# Recognition of a helicase surface by a nanobody: an aromatic anchor, an acidic loop and a polar edge

## The target surface and the starting design

The most distinctive feature of this site is a phenylalanine on a target helix, a flat, greasy side chain that a binder can cover. The target is a DEAD/DEAH box helicase from Pseudomonadota, possibly one domain of the full protein; such enzymes use ATP to remodel nucleic acids. The binder is a nanobody, numbered sequentially along the chain shown.

Target sequence: MIQSDSLSTWTGVDVDNLMEVQNLVEDGFDDFIKETLASWNIQYLTDIQQHAVKAGVMLGQSMIVSAPTSSGKTLVGELAALAGIRSGKQIIYLVSHKALADQKYLDFYQRFGESAKTPLATIGLSTGDREEGDVDAQFTVATYEKALGLLLAGQLRSNDAVVIADELQILREEGRGPEIETLCAVVVKSYWPQVYSYASIFVLTR

Starting nanobody: QVQLVESGGGLVQPGRSLRLSCAASGYTISSRNVAWYRQAPGKQRELVASIIPGGYPFYADSVKGRFTISRDNGKNTVYLQMNSLKPEDTAVYYCNVNPLSYWGQGTQVTVSS

Folding the sequences together gives this model.
Amino acid sequence: MIQSDSLSTWTGVDVDNLMEVQNLVEDGFDDFIKETLASWNIQYLTDIQQHAVKAGVMLGQSMIVSAPTSSGKTLVGELAALAGIRSGKQIIYLVSHKALADQKYLDFYQRFGESAKTPLATIGLSTGDREEGDVDAQFTVATYEKALGLLLAGQLRSNDAVVIADELQILREEGRGPEIETLCAVVVKSYWPQVYSYASIFVLTR
Amino acid sequence: QVQLVESGGGLVQPGRSLRLSCAASGYTISSRNVAWYRQAPGKQRELVASIIPGGYPFYADSVKGRFTISRDNGKNTVYLQMNSLKPEDTAVYYCNVNPLSYWGQGTQVTVSS
Repeated sequence: MIQSDSLSTWTGVDVDNLMEVQNLVEDGFDDFIKETLASWNIQYLTDIQQHAVKAGVMLGQSMIVSAPTSSGKTLVGELAALAGIRSGKQIIYLVSHKALADQKYLDFYQRFGESAKTPLATIGLSTGDREEGDVDAQFTVATYEKALGLLLAGQLRSNDAVVIADELQILREEGRGPEIETLCAVVVKSYWPQVYSYASIFVLTR
Repeated sequence: QVQLVESGGGLVQPGRSLRLSCAASGYTISSRNVAWYRQAPGKQRELVASIIPGGYPFYADSVKGRFTISRDNGKNTVYLQMNSLKPEDTAVYYCNVNPLSYWGQGTQVTVSS
């Protein structure tokens, strides 16, 4: 269990429970994070985002975020990415399908890449039959199957990574559960030999 | 083909300063996150400082206020200005283009009275 409450999973969204970014005081939620959010025109955090910050997303704490669509889960992944970038880590953002990978790549390029007001990282895209952007990028968007292939080939064995698994439940819904189990086993194996590793896993699900 | 060459290390007394340089050839580092790491004997390599493409620096708590990372894109070089050096800063210092495996050979910094 990654969440800090008494083993409970927080799954609700209270749209009236907004926290102003400038007033949030938590470890790791420093001026760099606040200035970056301001540059994205984000002045308030939703309930799920506040919970993620309090649970340690800015400190690299692995977690599972289970919340409805439109709860702001993507920003939790982006916060994890910012924490990883600040700590010099590779960011690997996993999505279920190539079309979604393409869209996330474009979105993250606008926020993190060289077209951003303040460039934060190089952005890459790696899917089954195509690699775009920077193939040596610090922040890579990939499909689950492509990422699994790279891990099995020993090409994504960095123990300085933040792994963000977006919409993981879709793989189960599409009968791709064995791929989920294989990916989890490979990620755990890579982390386990490096017990002092700083690899972090963030699962964004419904 | 990618080479990273660290220089500027040496033996200095506590309280003194050194400036390390990481010159890259065969690879343009201006758009990259570049970091300085250090490794003391018997210890793991640890991150000391990094600088993102936009120029924003980050520091390990142990060096904040004493070390300054900077880059000169015209020279394809990244610097680490190390002030108020302490014996615990003794290590081999490496630069790295994160997350790539391009490492330099390192430069020794020894702080000893």

All structures and binding outcomes below are computed, not measured. Each variant is built on the baseline, the best design so far, and replaces it only if predicted to bind better.

The phenylalanine is target F32. In the starting design, binder Y56 and F58 in CDR2 cover it, and F58 also reaches target R86. Nearby, binder P53 rests on target P119, L120 and A121. In CDR1, binder R32 forms a salt bridge with target D134, while N33 hydrogen-bonds to target Q138. CDR3 lies along a more polar edge: N98 touches target G88, P99 meets Q90 and Q138, and L100 sits against D136.

## CDR2 and CDR3 across the helix and the polar edge

The variant Y56L/P99E is far less likely to bind, by the model. In the baseline, Y56 covers target F32 and P99 lies against target Q90 and Q138; for the variant, the model settles on no reliable placement. One plausible reason is that leucine gives up an aromatic surface while glutamate brings negative charge near acidic D136, but the two effects cannot be separated.

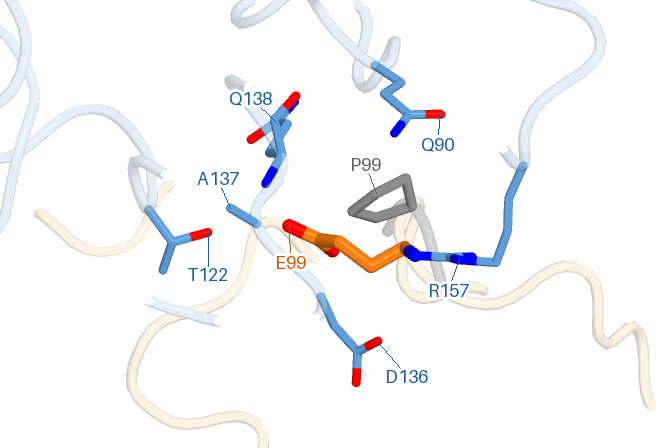
Close-up of P99E, with the old side chain in gray, the new one in orange and target residues including Q90, D136 and Q138 in blue. Here and below, any dashes link polar atoms that lie close in one sampled model; only those that persist from model to model count as bonds in the text.

With S31R/N98Y, predicted affinity decreases. R31 gains a salt bridge with target E114, where S31 had made only slight contact with T122. Y98 leaves G88 for Q138, P99 shifts from Q138 to D136, and L100 loses D136. The larger tyrosine may disturb CDR3 by its size, at a cost the new salt bridge does not cover.

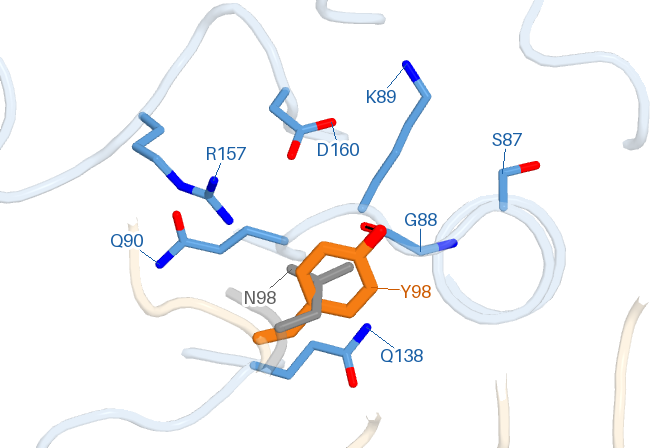
Close-up of N98Y beside target G88, Q90 and Q138.

P53Y/P99L is a poorer predicted binder than the baseline. Y53 keeps target P119 and A121 and adds E114, but loses L120. L99 exchanges Q90 for A137 while retaining Q138. Leucine's greasy side chain may suit this polar edge poorly, though the contacts alone do not settle the matter.

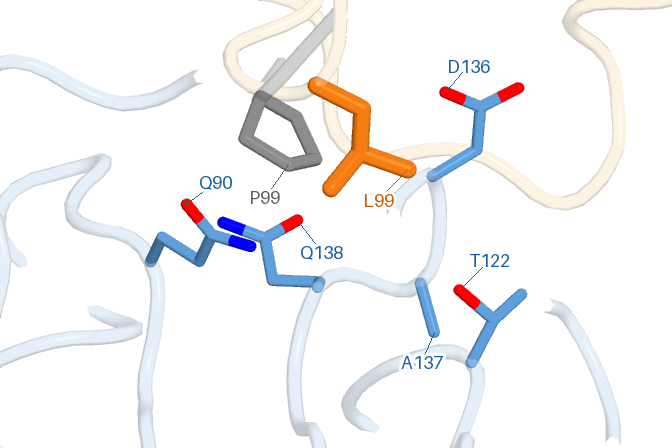
Close-up of P99L near target Q90, A137 and Q138.

The variant P53W/L100N is predicted to impair binding. W53 spreads over target G113, E114 and T122 as well as the three residues P53 already touched, and N100 adds a hydrogen bond to D136. Yet binder I52 loses L120. The broader contact suggests that tryptophan's bulk is accommodated at some cost to its neighbors.

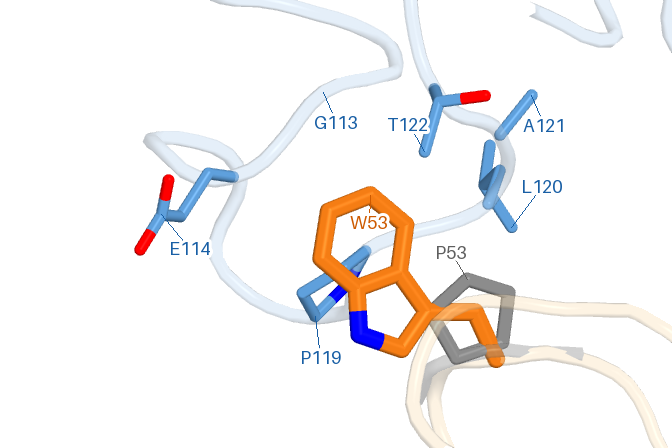
Close-up of P53W over target E114, P119, L120 and T122.

P53W/P99D is also less likely to bind than the baseline, by the model. W53 again reaches G113, E114 and T122, this time without L120. D99 keeps Q138 but loses Q90, and binder S50 gains a hydrogen bond to the backbone of R86. Aspartate's negative charge may be unwelcome near target D136, although the edit at P53 could equally contribute.

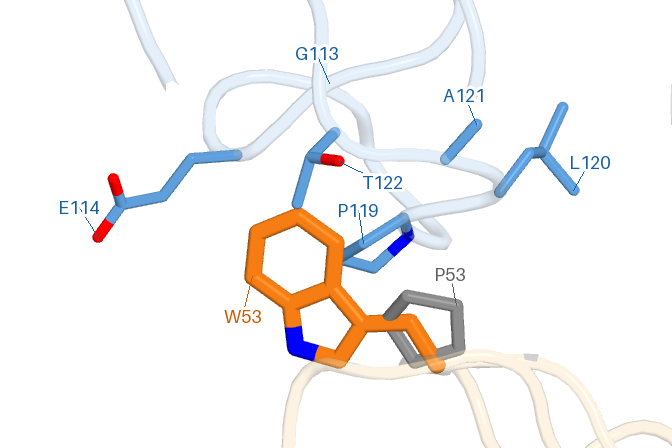
Close-up of P53W beside target G113, E114, P119 and A121.

## R32 and the acidic loop

R32T/F58M is expected to reduce affinity greatly. The baseline uses R32 to pair with target D134 and touch T122, while F58 covers F32 and R86. No dependable pose emerges for the variant. Threonine has no charge to offer D134, and methionine has no aromatic ring for F32; either loss could matter.

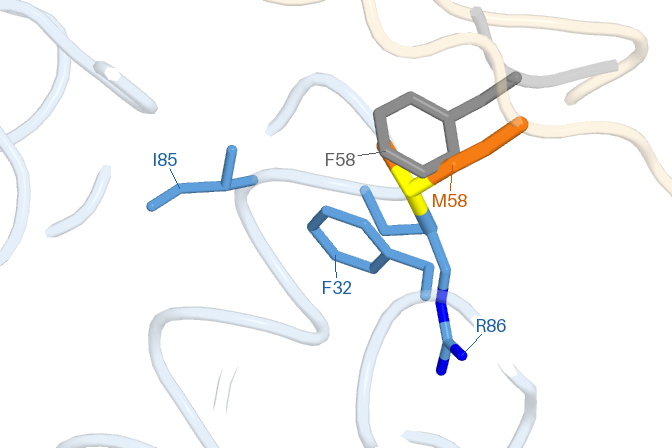
Close-up of F58M beside target F32, I85 and R86.

For R32H/F58D, predicted affinity decreases sharply. The same two baseline anchors are altered, and the variant's placement is again unreliable. Histidine is a weaker candidate than arginine for a lasting charge pair with D134, while aspartate puts a charged group where F58 had met the greasy face of F32.

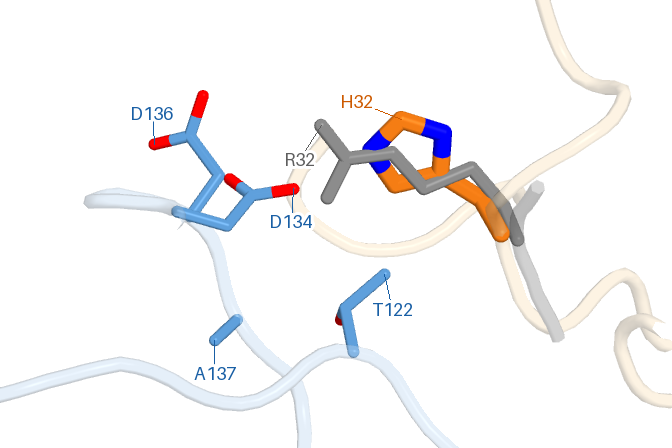
Close-up of R32H laid onto the earlier design's pose, near target T122, D134 and D136.

R32Y/N98D is a far poorer predicted binder. Before the edits, R32 holds D134 and N98 touches G88; afterwards, neither residue can be placed with confidence. Tyrosine cannot replace arginine's positive charge, and D98 adds a negative one close to an acidic loop, so charge is a reasonable but unproven explanation.

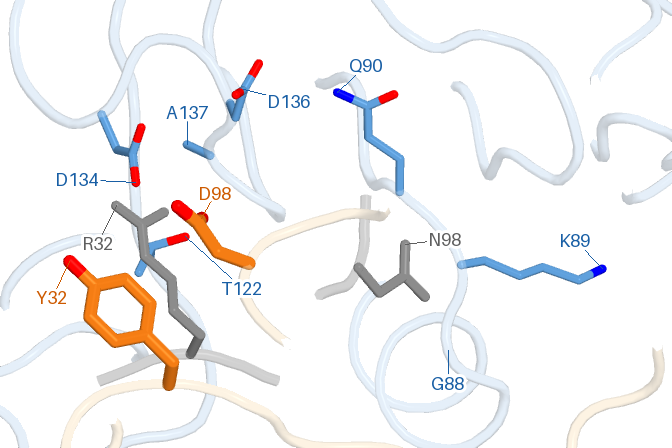
Close-up of R32Y and N98D near target G88, D134 and D136.

The variant Y27K/R32E is predicted to impair binding. K27 gains a salt bridge with target D136, but E32 loses the one with D134 and keeps only marginal contact with T122. S50 gains a hydrogen bond to the backbone of R86, while N33 loses its bond to Q138. Reversing the charge at R32 probably costs more than K27 returns.

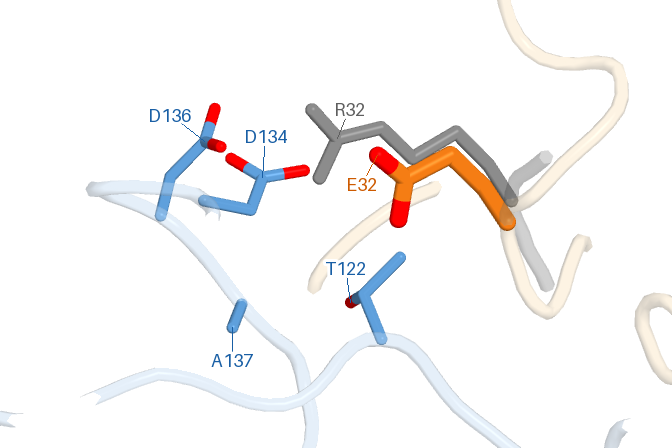
Close-up of R32E facing target T122, D134 and D136.

## The F32 anchor and the turn of CDR3

S31N/F58Y is less likely to bind, by the model. N31 now rests on target T122, but Y58 leaves F32 for S87 while keeping R86. New hydrogen bonds appear from Y27 to D136, from S50 to the backbone of R86 and from Y56 to the backbone of F32. Against these, R32 loses T122, N33 its bond to Q138 and P53 its contact with P119. The loss of F58's greasy cover over F32 may outweigh the added polar contacts.

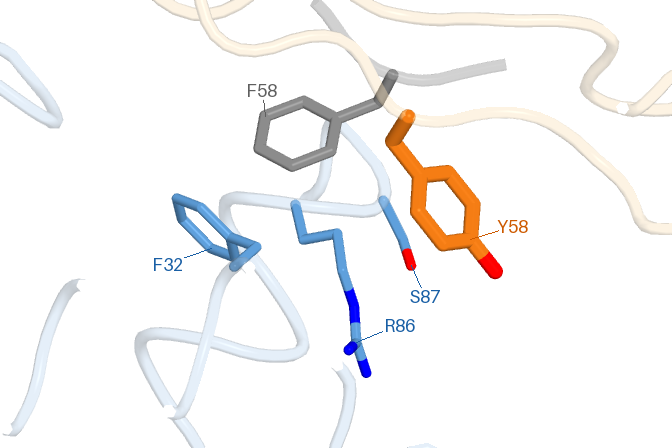
Close-up of F58Y near target F32, R86 and S87.

G54D/P99S is a better predicted binder, and both edits enter the baseline. D54 touches target T118 and P119 while preserving the backbone-to-backbone hydrogen bond that G54 made with P119. S99 trades contact with Q90 and Q138 for side-chain hydrogen bonds to the backbones of G88 and K89. N98 also gains bonds to Q90, T122 and the backbone of D136, though R32 loses T122. A small polar residue at position 99 seems to suit this edge, but D54 may share in the gain.

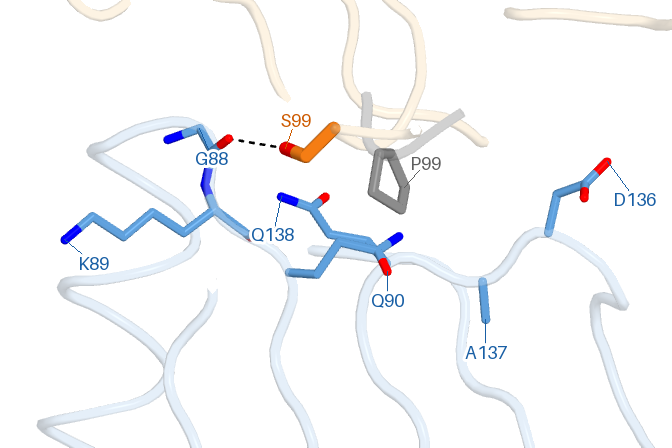
Close-up of P99S near target G88, K89, Q90 and Q138.

With R32H/S50Y, the new baseline is predicted to become a far weaker binder. R32 still pairs with D134 before the edit, and S50 lies only lightly near R86. The variant yields no trustworthy pose. Loss of arginine's charge and crowding by tyrosine are both possible causes.

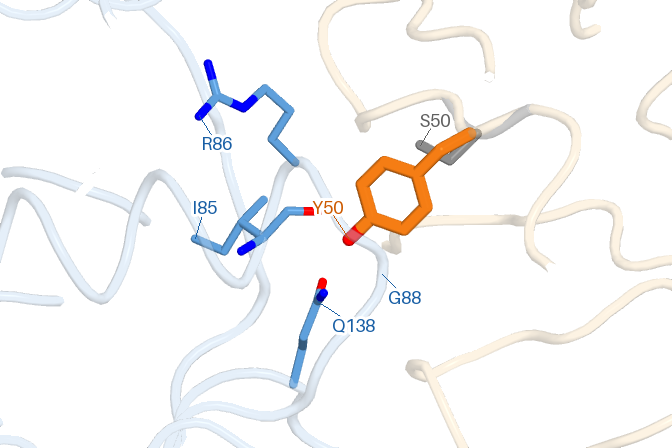
Close-up of S50Y laid onto the earlier design's pose, near target I85, R86 and Q138.

The variant Y56D/F58W is expected to reduce affinity greatly. Both baseline side chains cover target F32, and F58 also meets R86, but the edited pair has no reliable placement. Aspartate removes an aromatic ring and adds charge beside a greasy residue. Tryptophan remains aromatic, so its larger size is a separate possible problem.

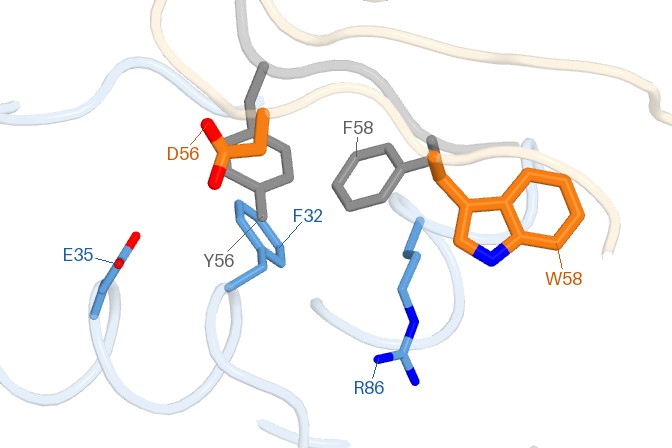
Close-up of Y56D and F58W laid onto the earlier design's pose, near target F32, E35 and R86.

R32S/L100G is far less likely to bind, by the model. It removes the arginine that pairs with D134 and the leucine that now touches both D136 and R157. The model cannot place the result with confidence. Both replacements are much smaller, and serine also lacks arginine's charge, so lost contact is a reasonable inference.

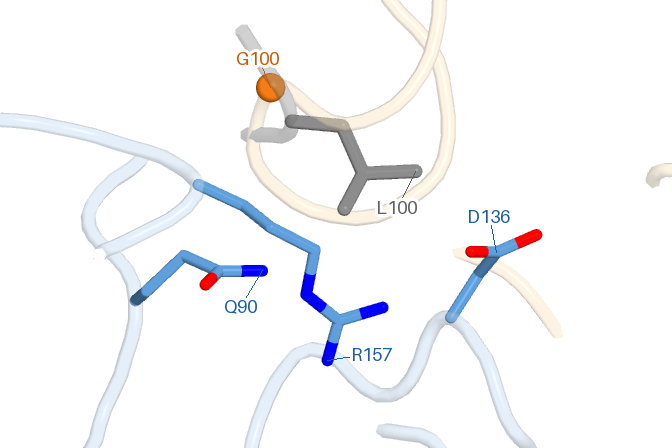
Close-up of L100G laid onto the earlier design's pose, near target Q90, D136 and R157.

## CDR3 and the edge of CDR1

Predicted affinity decreases sharply with N98Y/L100F. Y98 contacts Q90, A137 and Q138 and keeps a hydrogen bond to the backbone of D136, but N98's bonds to Q90 and T122 disappear. F100 moves from D136 to Q155 while keeping R157. N33 and S50 gain bonds to the backbones of I85 and R86, respectively; S99 loses G88 and K89, and S101 loses its backbone pairing with R157. Two larger aromatic residues may force CDR3 to shift.

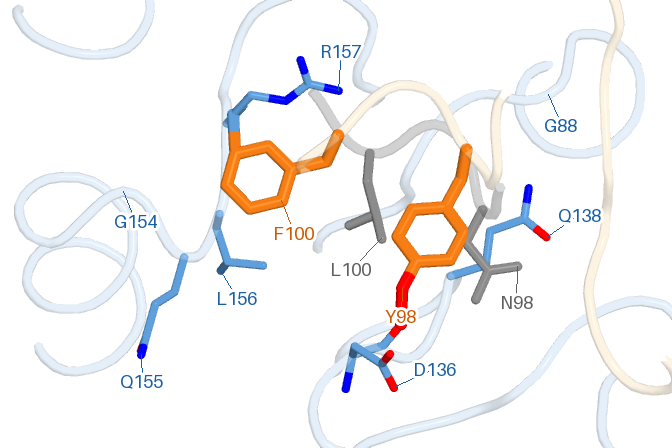
Close-up of N98Y and L100F, with the old binder laid onto the new pose, near target D136, Q138, Q155 and R157.

S31K/D54G is predicted to improve binding, and becomes the baseline. K31 replaces S31's contact with target E114 by a salt bridge. G54 gives up D54's side-chain contact with T118 and P119 but retains the backbone bond to P119. Y102 also gains a hydrogen bond and contact with R157. The opposite charges of K31 and E114 offer a plausible reason, though the return to glycine may contribute.

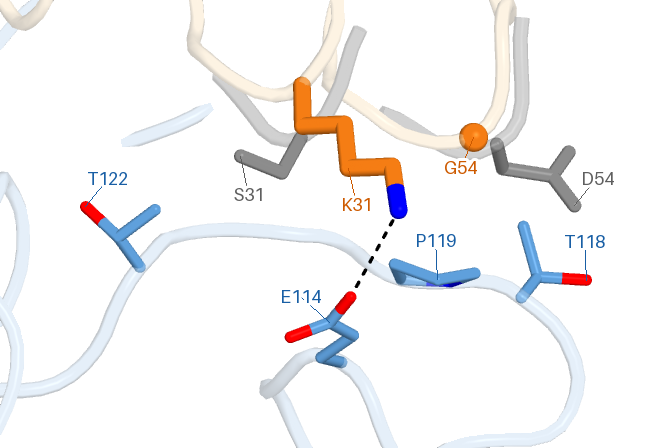
Close-up of S31K and D54G near target E114, T118 and P119.

The overall best design carries S31K and P99S relative to the start, with G54 restored, and is predicted to bind far better than the starting nanobody.

Final nanobody: QVQLVESGGGLVQPGRSLRLSCAASGYTISKRNVAWYRQAPGKQRELVASIIPGGYPFYADSVKGRFTISRDNGKNTVYLQMNSLKPEDTAVYYCNVNSLSYWGQGTQVTVSS

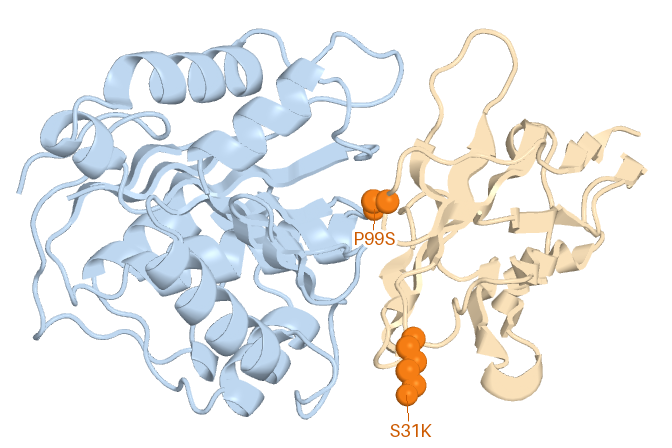
The whole final complex, with the target in pale blue, the binder in pale orange and the side chains that differ from the start as orange spheres.

## What this target wants from a binder

The predictions favor an aromatic anchor over target F32. Binder F58 is the preferred residue among those tried: methionine, aspartate, tyrosine and tryptophan all appear in weaker variants. Y56 supports it, and both leucine and aspartate there accompany large predicted losses. Because every one of these edits came with another, the cost of each remains uncertain.

They also favor a positive charge facing the acidic loop. R32 pairs with target D134, and none of its tested replacements, threonine, histidine, tyrosine, glutamate or serine, appears in an improved variant. At position 31, lysine can pair with E114 and belongs to the best design. Arginine makes the same pairing in a weaker variant, but alongside N98Y, so it is not ruled out.

Along CDR3, the favored pattern is N98 for hydrogen bonding, a small polar S99 near G88 and K89, and L100 against D136 and R157. Tyrosine or aspartate at position 98, acidic residues or leucine at 99, and asparagine, glycine or phenylalanine at 100 all occur in weaker variants. Extra negative charge near D134 and D136 is best avoided.

In CDR2, compact P53 is favored over tyrosine or tryptophan, even though the larger residues can touch more of the target. G54 needs no side chain to keep its backbone bond to P119; aspartate keeps it too, so the preference there is unresolved. S50 is best left small on present evidence, which is a single paired edit. The broader lesson is to preserve the F32 and D134 anchors, then add small polar or well-paired charged groups at the edges, since added contact alone does not ensure a better prediction.